Mutations of a minibinder against a Lactobacillus DSBA-like thioredoxin domain-containing protein

The surface covered by the binder was formed mainly by the end of a strand, the loop leaving it, and a neighbouring acidic helix with its own trailing loop. It belonged to a DSBA-like thioredoxin domain-containing protein from Lactobacillus, and it mixed hydrophobic side chains with polar and charged ones. All structures and outcomes described here were computed, and none was measured.

The target sequence was: MRMSFWMDYASPFCYIAFHKLTEAVKAVRIDQNKLDYNFRAFQIDPTATENPTQTRGEKLMQKDGLTQKQLHERFQNITEQARDAGLTINYANTLPVNTMKALRLTKWANDTQSNQKTAQLIDAIFKAYFVENQNIADNDVLVKLAKDAGLDDSSAKKILTSEEYKDVVIEDENDLANRNADAVPYFEIGHYHDEGVPTKEALIEAINNLIYQKAN

The starting binder, of 70 residues, was: SLLGSDEERIARFDRYIPENTPRTRVKLADLEARLEAAGGTDPDLVKQVDRARFRIKAYALQAKLFNAMR

Co-folded model of the target and the binder:
Amino acid sequence: MRMSFWMDYASPFCYIAFHKLTEAVKAVRIDQNKLDYNFRAFQIDPTATENPTQTRGEKLMQKDGLTQKQLHERFQNITEQARDAGLTINYANTLPVNTMKALRLTKWANDTQSNQKTAQLIDAIFKAYFVENQNIADNDVLVKLAKDAGLDDSSAKKILTSEEYKDVVIEDENDLANRNADAVPYFEIGHYHDEGVPTKEALIEAINNLIYQKAN
Amino acid sequence: SLLGSDEERIARFDRYIPENTPRTRVKLADLEARLEAAGGTDPDLVKQVDRARFRIKAYALQAKLFNAMR
Repeated sequence: MRMSFWMDYASPFCYIAFHKLTEAVKAVRIDQNKLDYNFRAFQIDPTATENPTQTRGEKLMQKDGLTQKQLHERFQNITEQARDAGLTINYANTLPVNTMKALRLTKWANDTQSNQKTAQLIDAIFKAYFVENQNIADNDVLVKLAKDAGLDDSSAKKILTSEEYKDVVIEDENDLANRNADAVPYFEIGHYHDEGVPTKEALIEAINNLIYQKAN
Repeated sequence: SLLGSDEERIARFDRYIPENTPRTRVKLADLEARLEAAGGTDPDLVKQVDRARFRIKAYALQAKLFNAMR
């Protein structure tokens, strides 16, 4: 009855996939309290800074000498894919940062909090990064997102100022490597497993199969 | 971060993989030798060997995905 989803907050495809998973869960015609989320971590760039000085767009314009028009064209495919899924992202304005703190906080929430609060936290962190273009390596940003998701802010601050759940993030990365996956997002829902952004319909089918497989 | 070039970020990442992969390979070789010395079936040593192997694979996947996001 477990749905596993490997992600990094740095990936816009992980945001789109998470949103589609949320929509698929809403569309499933079953007792949604039987669903068990396992949000798994995978850092794409574990060496990223916590103190960004440039947006993604600024970095690319400097590196590749792109005009604003060329930058827009570069991001058009991902922006359109997000829009098709109902998301309006500001990808050029993202602040590329280290995601370990955000992932550790997510693992803490998944371990100790309800699935609903954990999903609300994940959604809030993705929005803070891709829509609001905040620094998601900043402790005060993450504490506020946790509080807004209904989590205890002093507990969130304790996690962020410690090393708790770092080993859990590393184990999630090891476990993904063991699955022959070539990318995040990566889904494991009963017998369904695939990398990339699935259709909402594929996720609905996988969830229904997971829930109704128990009896002959 | 410095004056914010992708070259600096890539250079930091390029150091991360070459530094950590060899360290993990040294650890793996030690664990493999200890497992063999213990008869090849010690369940705790088997788990540690597997974890070290998967960690090396995870570094390779990180390098692949990082380069795809450049």

The binder's second helix lay along target residues Ile170 to Ala183 and reached Phe42 and Ile44, while its first helix met the target loop from Asp45 to Thr47. Each candidate was made from the current lead, the best design up to that point, and compared with it.

The first candidate carried L61S, replacing a second-helix leucine that rested against target Phe42, Leu176 and Asp182. Once this mutation was made, the predicted interaction was severely undermined. The binder could no longer be placed reliably, probably because serine was too small and polar to cover the hydrophobic patch at Phe42 and Leu176.

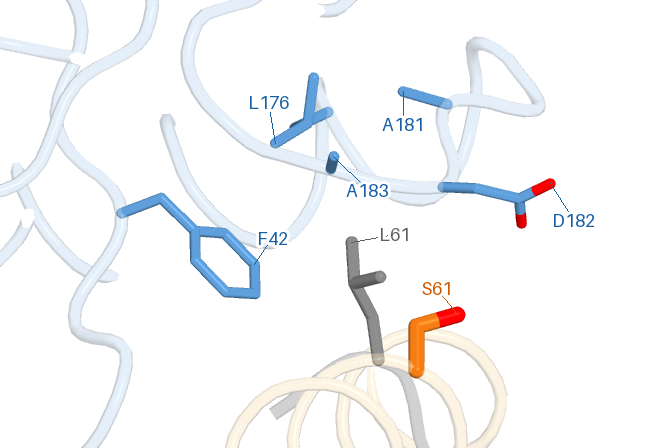
L61S superposed on the earlier pose, with the old side chain gray, the new one orange, and target Phe42, Leu176 and Ala181 to Ala183 blue. In every panel, a dashed line is a polar contact in that particular model; the text follows the consensus of the predictions, so the two can differ.

F13N/A58E altered a first-helix phenylalanine lying on target Asp45 and Pro46 and a second-helix alanine touching target Glu173. Relative to the current lead, predicted binding deteriorated, and the binder's position became uncertain. Loss of aromatic packing and repulsion between adjacent glutamates were both plausible causes.

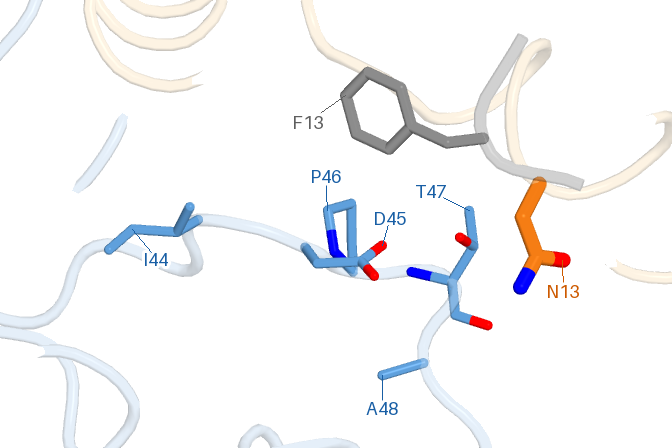
F13N superposed on the earlier pose, beside target residues Ile44 to Ala48.

In R12Y/Q62T, the first-helix arginine had only grazed target Thr47 and Thr49. The second-helix glutamine had packed against target Phe42 and Pro46 and hydrogen-bonded to Glu173 and the Gln43 backbone. Modelled binding by this candidate trailed far behind that of the current lead, and no dependable complex emerged. A short, branched threonine may have failed to span the site, although the tyrosine could also have contributed.

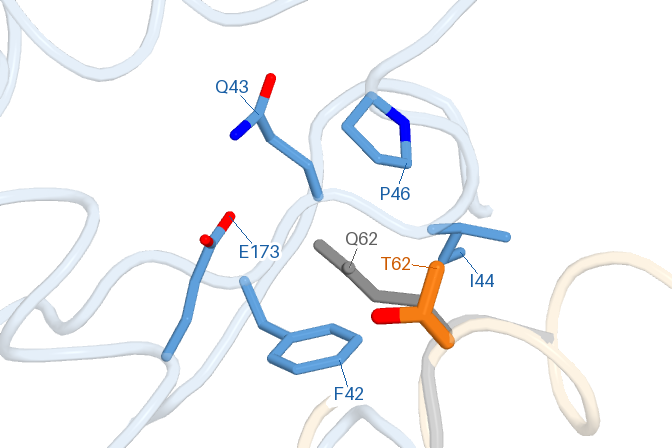
Q62T among target Phe42, Gln43, Pro46 and Glu173.

R51Q/A58G changed two second-helix residues, an arginine salt-bridged to target Glu171 and the alanine beside target Glu173. With these mutations made, the predicted interaction was roughly preserved, and the starting design remained the current lead. Binder Gln51 hydrogen-bonded to target Asn174, while Gly58 only brushed target Phe42 and Ala177. The new bonds may have offset the lost salt bridge and packing.

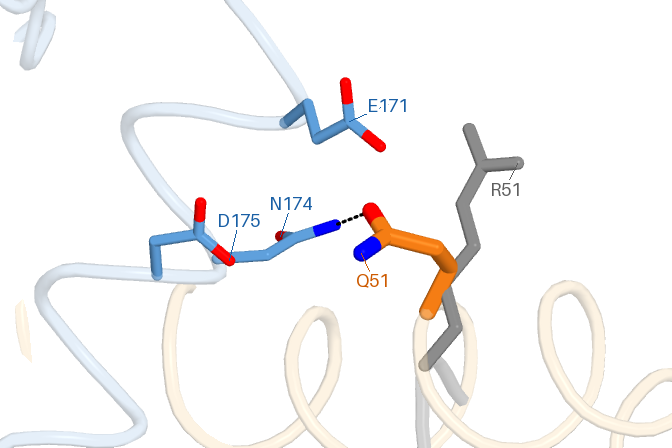
R51Q beside target Glu171, Asn174 and Asp175.

L3K replaced a leucine in the binder's N-terminal loop that had no persistent contact with the target. Computed binding was essentially unchanged, and the mutation was not kept. The lysine also found no steady partner, which probably explained the indifference.

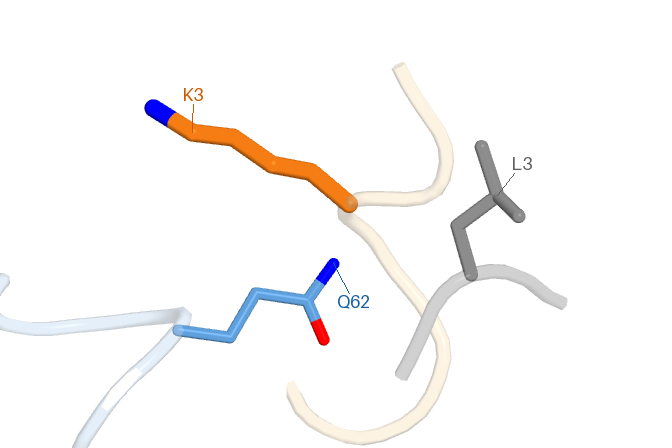
L3K near target Gln62, with the old binder superposed on the new pose.

R9S/R23K changed two first-helix arginines. Arg9 had formed a salt bridge with target Asp45 while lying near the like charge of target Lys59, and Arg23 had made no lasting contact. Predicted binding far surpassed that of the current lead, and this candidate took its place. Ser9 lightly touched target Lys59 and Lys23 stayed unengaged, but binder Leu3 now packed against target Phe13 and Ile78 and made a backbone hydrogen bond to Tyr91. Removing bulk and charge near Lys59 may have let the N-terminal loop settle, though neither mutation was tested alone.

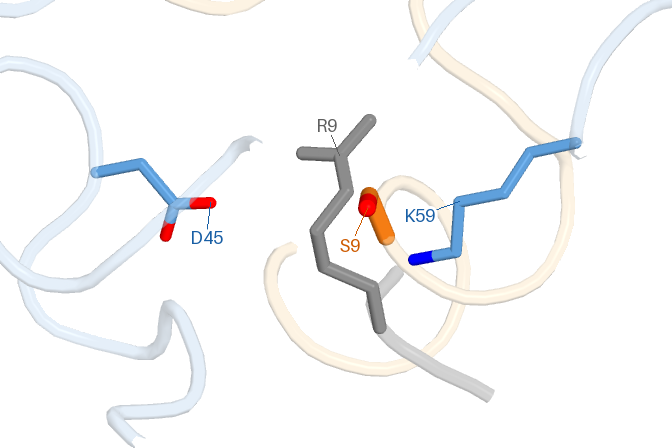
R9S with target Asp45 and Lys59.

D6R/F66V replaced a loop aspartate salt-bridged to target Lys59 and a second-helix phenylalanine resting on target Asp45. Once both were made, the modelled interaction was greatly weakened. Arg6 lay against target Gln62 and Lys63, Val66 touched target Ile44 and Asp45, and binder Leu3 lost its new contacts. Reversing a charge beside the target's lysines was a likely cost, inseparable here from that of removing the ring.

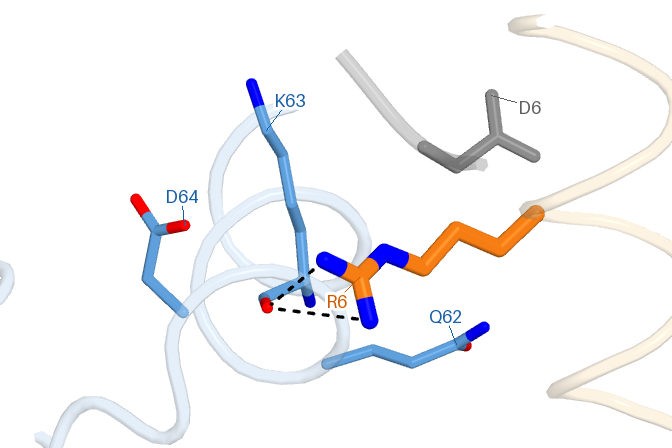
D6R near target Gln62, Lys63 and Asp64, with the old binder superposed on the new pose.

S9I exchanged the first-helix serine that skimmed target Lys59. Relative to the current lead, predicted binding declined. The isoleucine made no stable contact, and binder Leu3 again left target Phe13, Ile78 and Tyr91. Since neither arginine nor isoleucine had supported those contacts, a small polar residue appeared to suit this position.

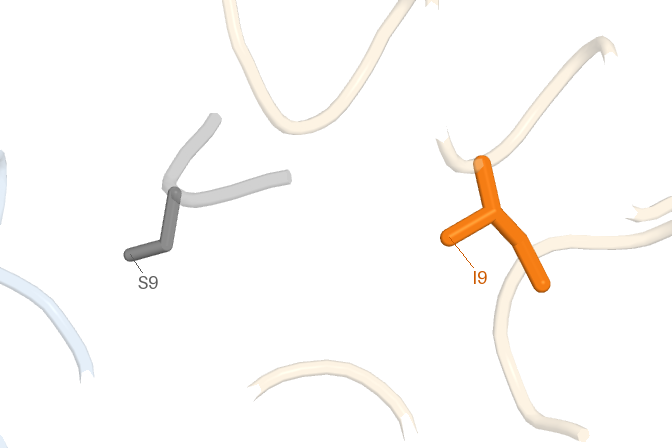
S9I, with the old binder superposed on the new pose and no target residue near enough to draw.

E8K/F13S altered a first-helix glutamate paired with target Lys63 and the phenylalanine over target Asp45. Computed binding by this candidate trailed that of the current lead. Neither new residue held a contact, the binder shifted, and its Leu3 disengaged. Binder Arg55 gained a hydrogen bond to the backbone of target Ile170, while binder Arg70 approached the like charge of target Lys63. Either the broken ion pair or the missing ring could have been responsible.

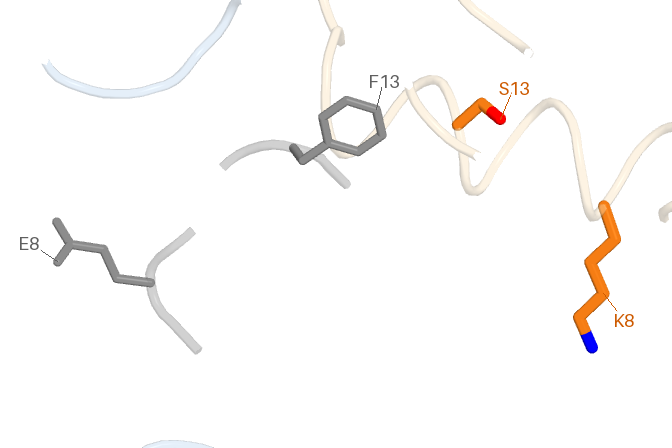
E8K/F13S, with the old binder superposed on the new pose and no target residue in drawing range.

The next candidate carried F13S alone, changing the ring on target Asp45 while retaining binder Glu8. With this mutation made, the predicted interaction was undermined. Ser13 scarcely reached target Asp45 and Thr47, and the contacts of binder Leu3 disappeared. The phenylalanine thus mattered in its own right, perhaps by bracing the first helix against the target loop.

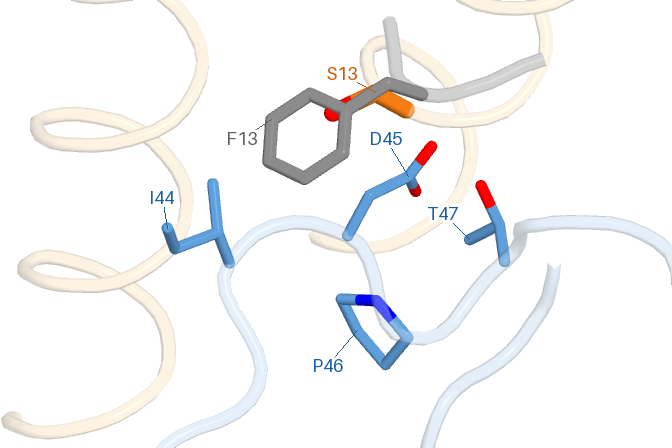
F13S beside target Ile44, Asp45, Pro46 and Thr47.

R55N/Q62I replaced a second-helix arginine that lay along target Ile170 and Asn174 and paired with Glu173, together with the glutamine at target Phe42, Gln43, Pro46 and Glu173. Against the current lead, expected binding deteriorated sharply, and no reliable arrangement was found. Both polar links to Glu173 were presumably lost, but the cost could not be divided between the mutations.

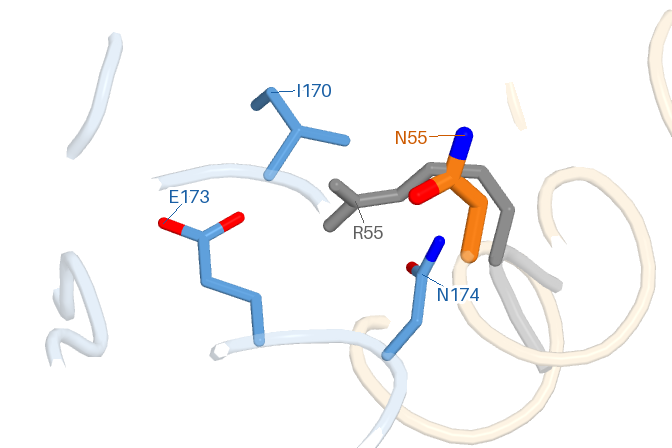
R55N superposed on the earlier pose, with target Ile170, Glu173 and Asn174.

D14N neutralized a first-helix aspartate that had no steady partner on the target. Predicted binding surpassed that of the current lead, and the mutation was carried forward. Asn14 was equally unengaged, but binder Leu2 now packed against target Phe13 and made a backbone hydrogen bond to Tyr91, while binder Leu3 gave up its packing. Local contacts did not explain the gain.

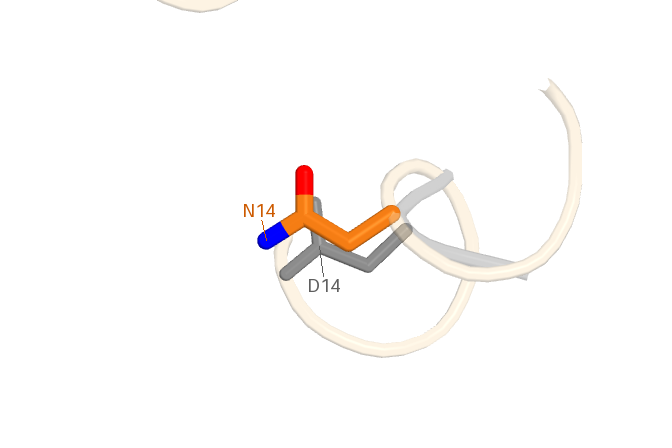
D14N, with no target residue close enough to be shown.

L65R changed a second-helix leucine seated among target Phe42, Ile44 and Ala183. Once it was made, the computed interaction was drastically weakened, leaving no trustworthy placement. A long, charged side chain was probably a poor match for this nonpolar site, where it would have had to shed water.

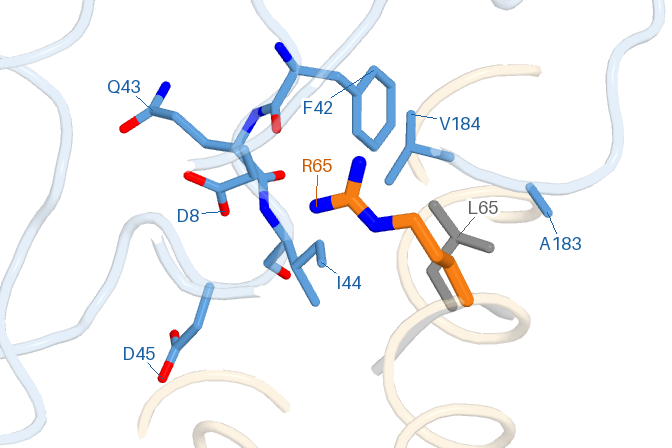
L65R superposed on the earlier pose, among target residues including Phe42, Ile44 and Ala183.

R12L/L61F replaced the first-helix arginine, by now hydrogen-bonded to target Thr47, and the leucine on target Phe42, Leu176 and Asp182. Relative to the current lead, modelled binding worsened. Leu12 touched Thr47 without hydrogen bonding, Phe61 added target Ala181 and Ala183 to the leucine's partners, and binder Phe13 reached target Pro46. The lost hydrogen bonds, or crowding by the larger ring, may have outweighed the wider contact.

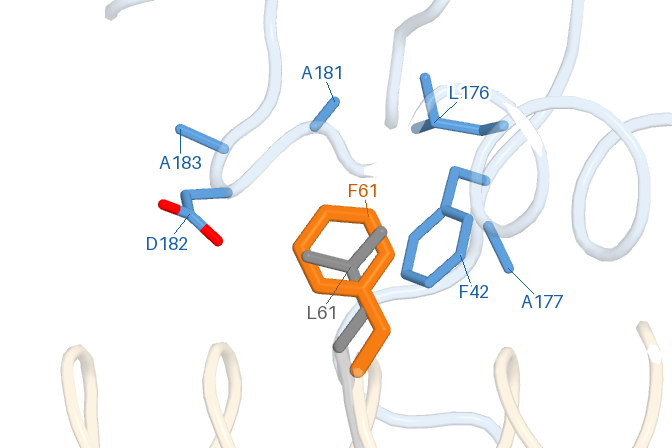
L61F against target Phe42, Leu176, Ala177 and Ala181 to Ala183.

F54H/Q62E altered a second-helix phenylalanine lying across target Asn174 and Asn178 and the glutamine bonded to the backbone of target Gln43. Predicted binding fell far short of that of the current lead, and the complex was poorly defined. Glutamate could not have donated that hydrogen bond and may have been repelled by target Glu173, while histidine may have packed less well.

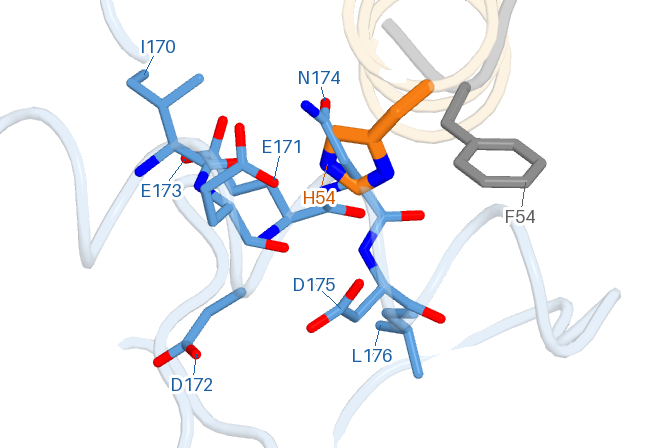
F54H superposed on the earlier pose, along target residues Ile170 to Leu176.

E8I/F66Y changed the first-helix glutamate, which had no stable contact in the current lead, and the second-helix ring on target Asp45. Once these mutations were made, the predicted interaction was severely undermined. Ile8 found no partner, Tyr66 still rested on Asp45, and binder Arg12 lost a hydrogen bond to target Thr47. These modest differences did not account for so large a decline.

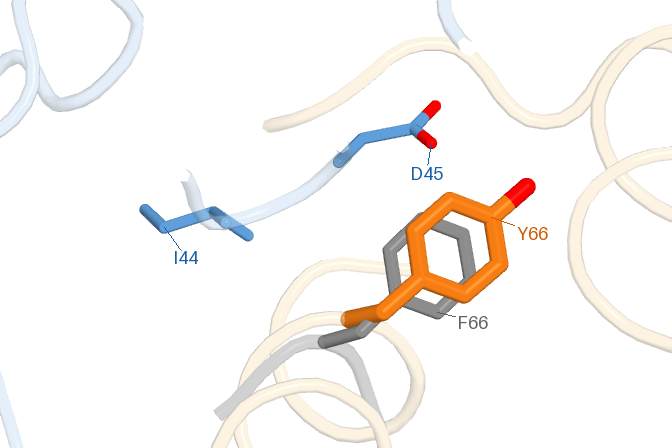
F66Y beside target Ile44 and Asp45.

R51Q/Q62M replaced the arginine paired with target Glu171 and the glutamine at target Phe42, Gln43 and Pro46. Computed binding improved, and this candidate became the current lead. Gln51 packed against target Glu171 and hydrogen-bonded to Asn174 and Asp175, while binder Lys47 took over the salt bridge. Met62 lay against target Phe42, Pro46 and Glu173. Unlike threonine, isoleucine or glutamate, methionine shared both the unbranched length and the neutrality of glutamine, which may have suited the site. Neither mutation was isolated, however, so the gain belonged to the pair.

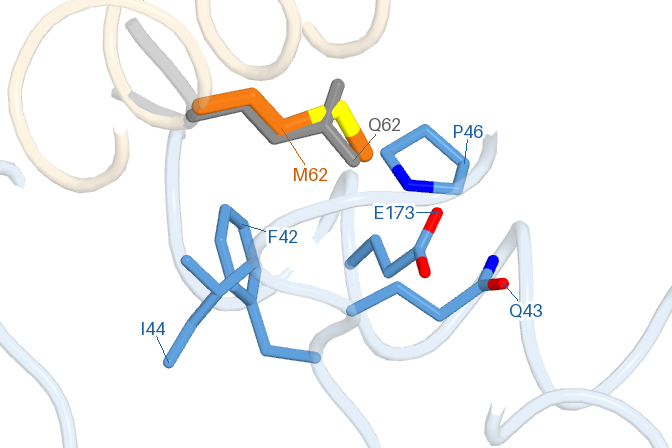
Q62M among target Phe42, Gln43, Ile44, Pro46 and Glu173.

I10W/R12S changed a first-helix isoleucine that grazed target Lys63 and the arginine that lay on target Thr47 and bonded to its backbone. Predicted binding trailed that of the current lead by a wide margin. Trp10 made no lasting contact and Ser12 hardly reached Thr47, although binder Phe13 gained target Pro46. Losing the arginine's reach was a plausible cause, consistent with its other replacements, but each had come with a second mutation.

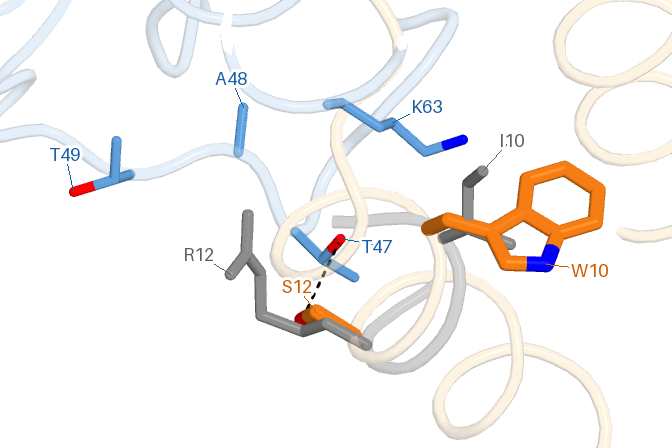
I10W/R12S with target Thr47, Ala48, Thr49 and Lys63.

The best design of the series carried R9S/D14N/R23K/R51Q/Q62M. Its interface was modelled with confidence, and its predicted binding was far better than that of the start.

Its sequence was: SLLGSDEESIARFNRYIPENTPKTRVKLADLEARLEAAGGTDPDLVKQVDQARFRIKAYALMAKLFNAMR

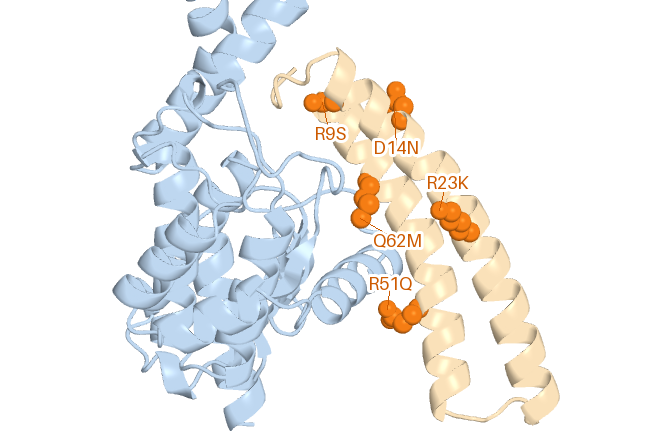
The final complex, with the target pale blue, the binder pale orange and the side chains that differ from the start as orange spheres.

Overall, the predictions favored a hydrophobic core around target Phe42, supplied by binder Leu61 and Leu65, with a long, unbranched, neutral residue such as methionine at position 62. Phenylalanine was preferred over serine at binder position 13, against target Asp45. Paired mutations gave less direct support for keeping binder Phe54 and Phe66, Arg12 at target Thr47, and Arg55 at target Glu173. Binder Gln51 and Lys47 provided further hydrogen bonding and complementary charge along the acidic helix.

Near target Lys59, the predictions favored an acidic residue at binder position 6 and a small polar one at position 9, with an N-terminal leucine reaching target Phe13, Ile78 and Tyr91. Away from the contacts, they preferred asparagine to aspartate at binder position 14. They disfavored small polar or charged residues in the core, as well as candidates with positive charge near the target's lysines or negative charge beside its Glu173.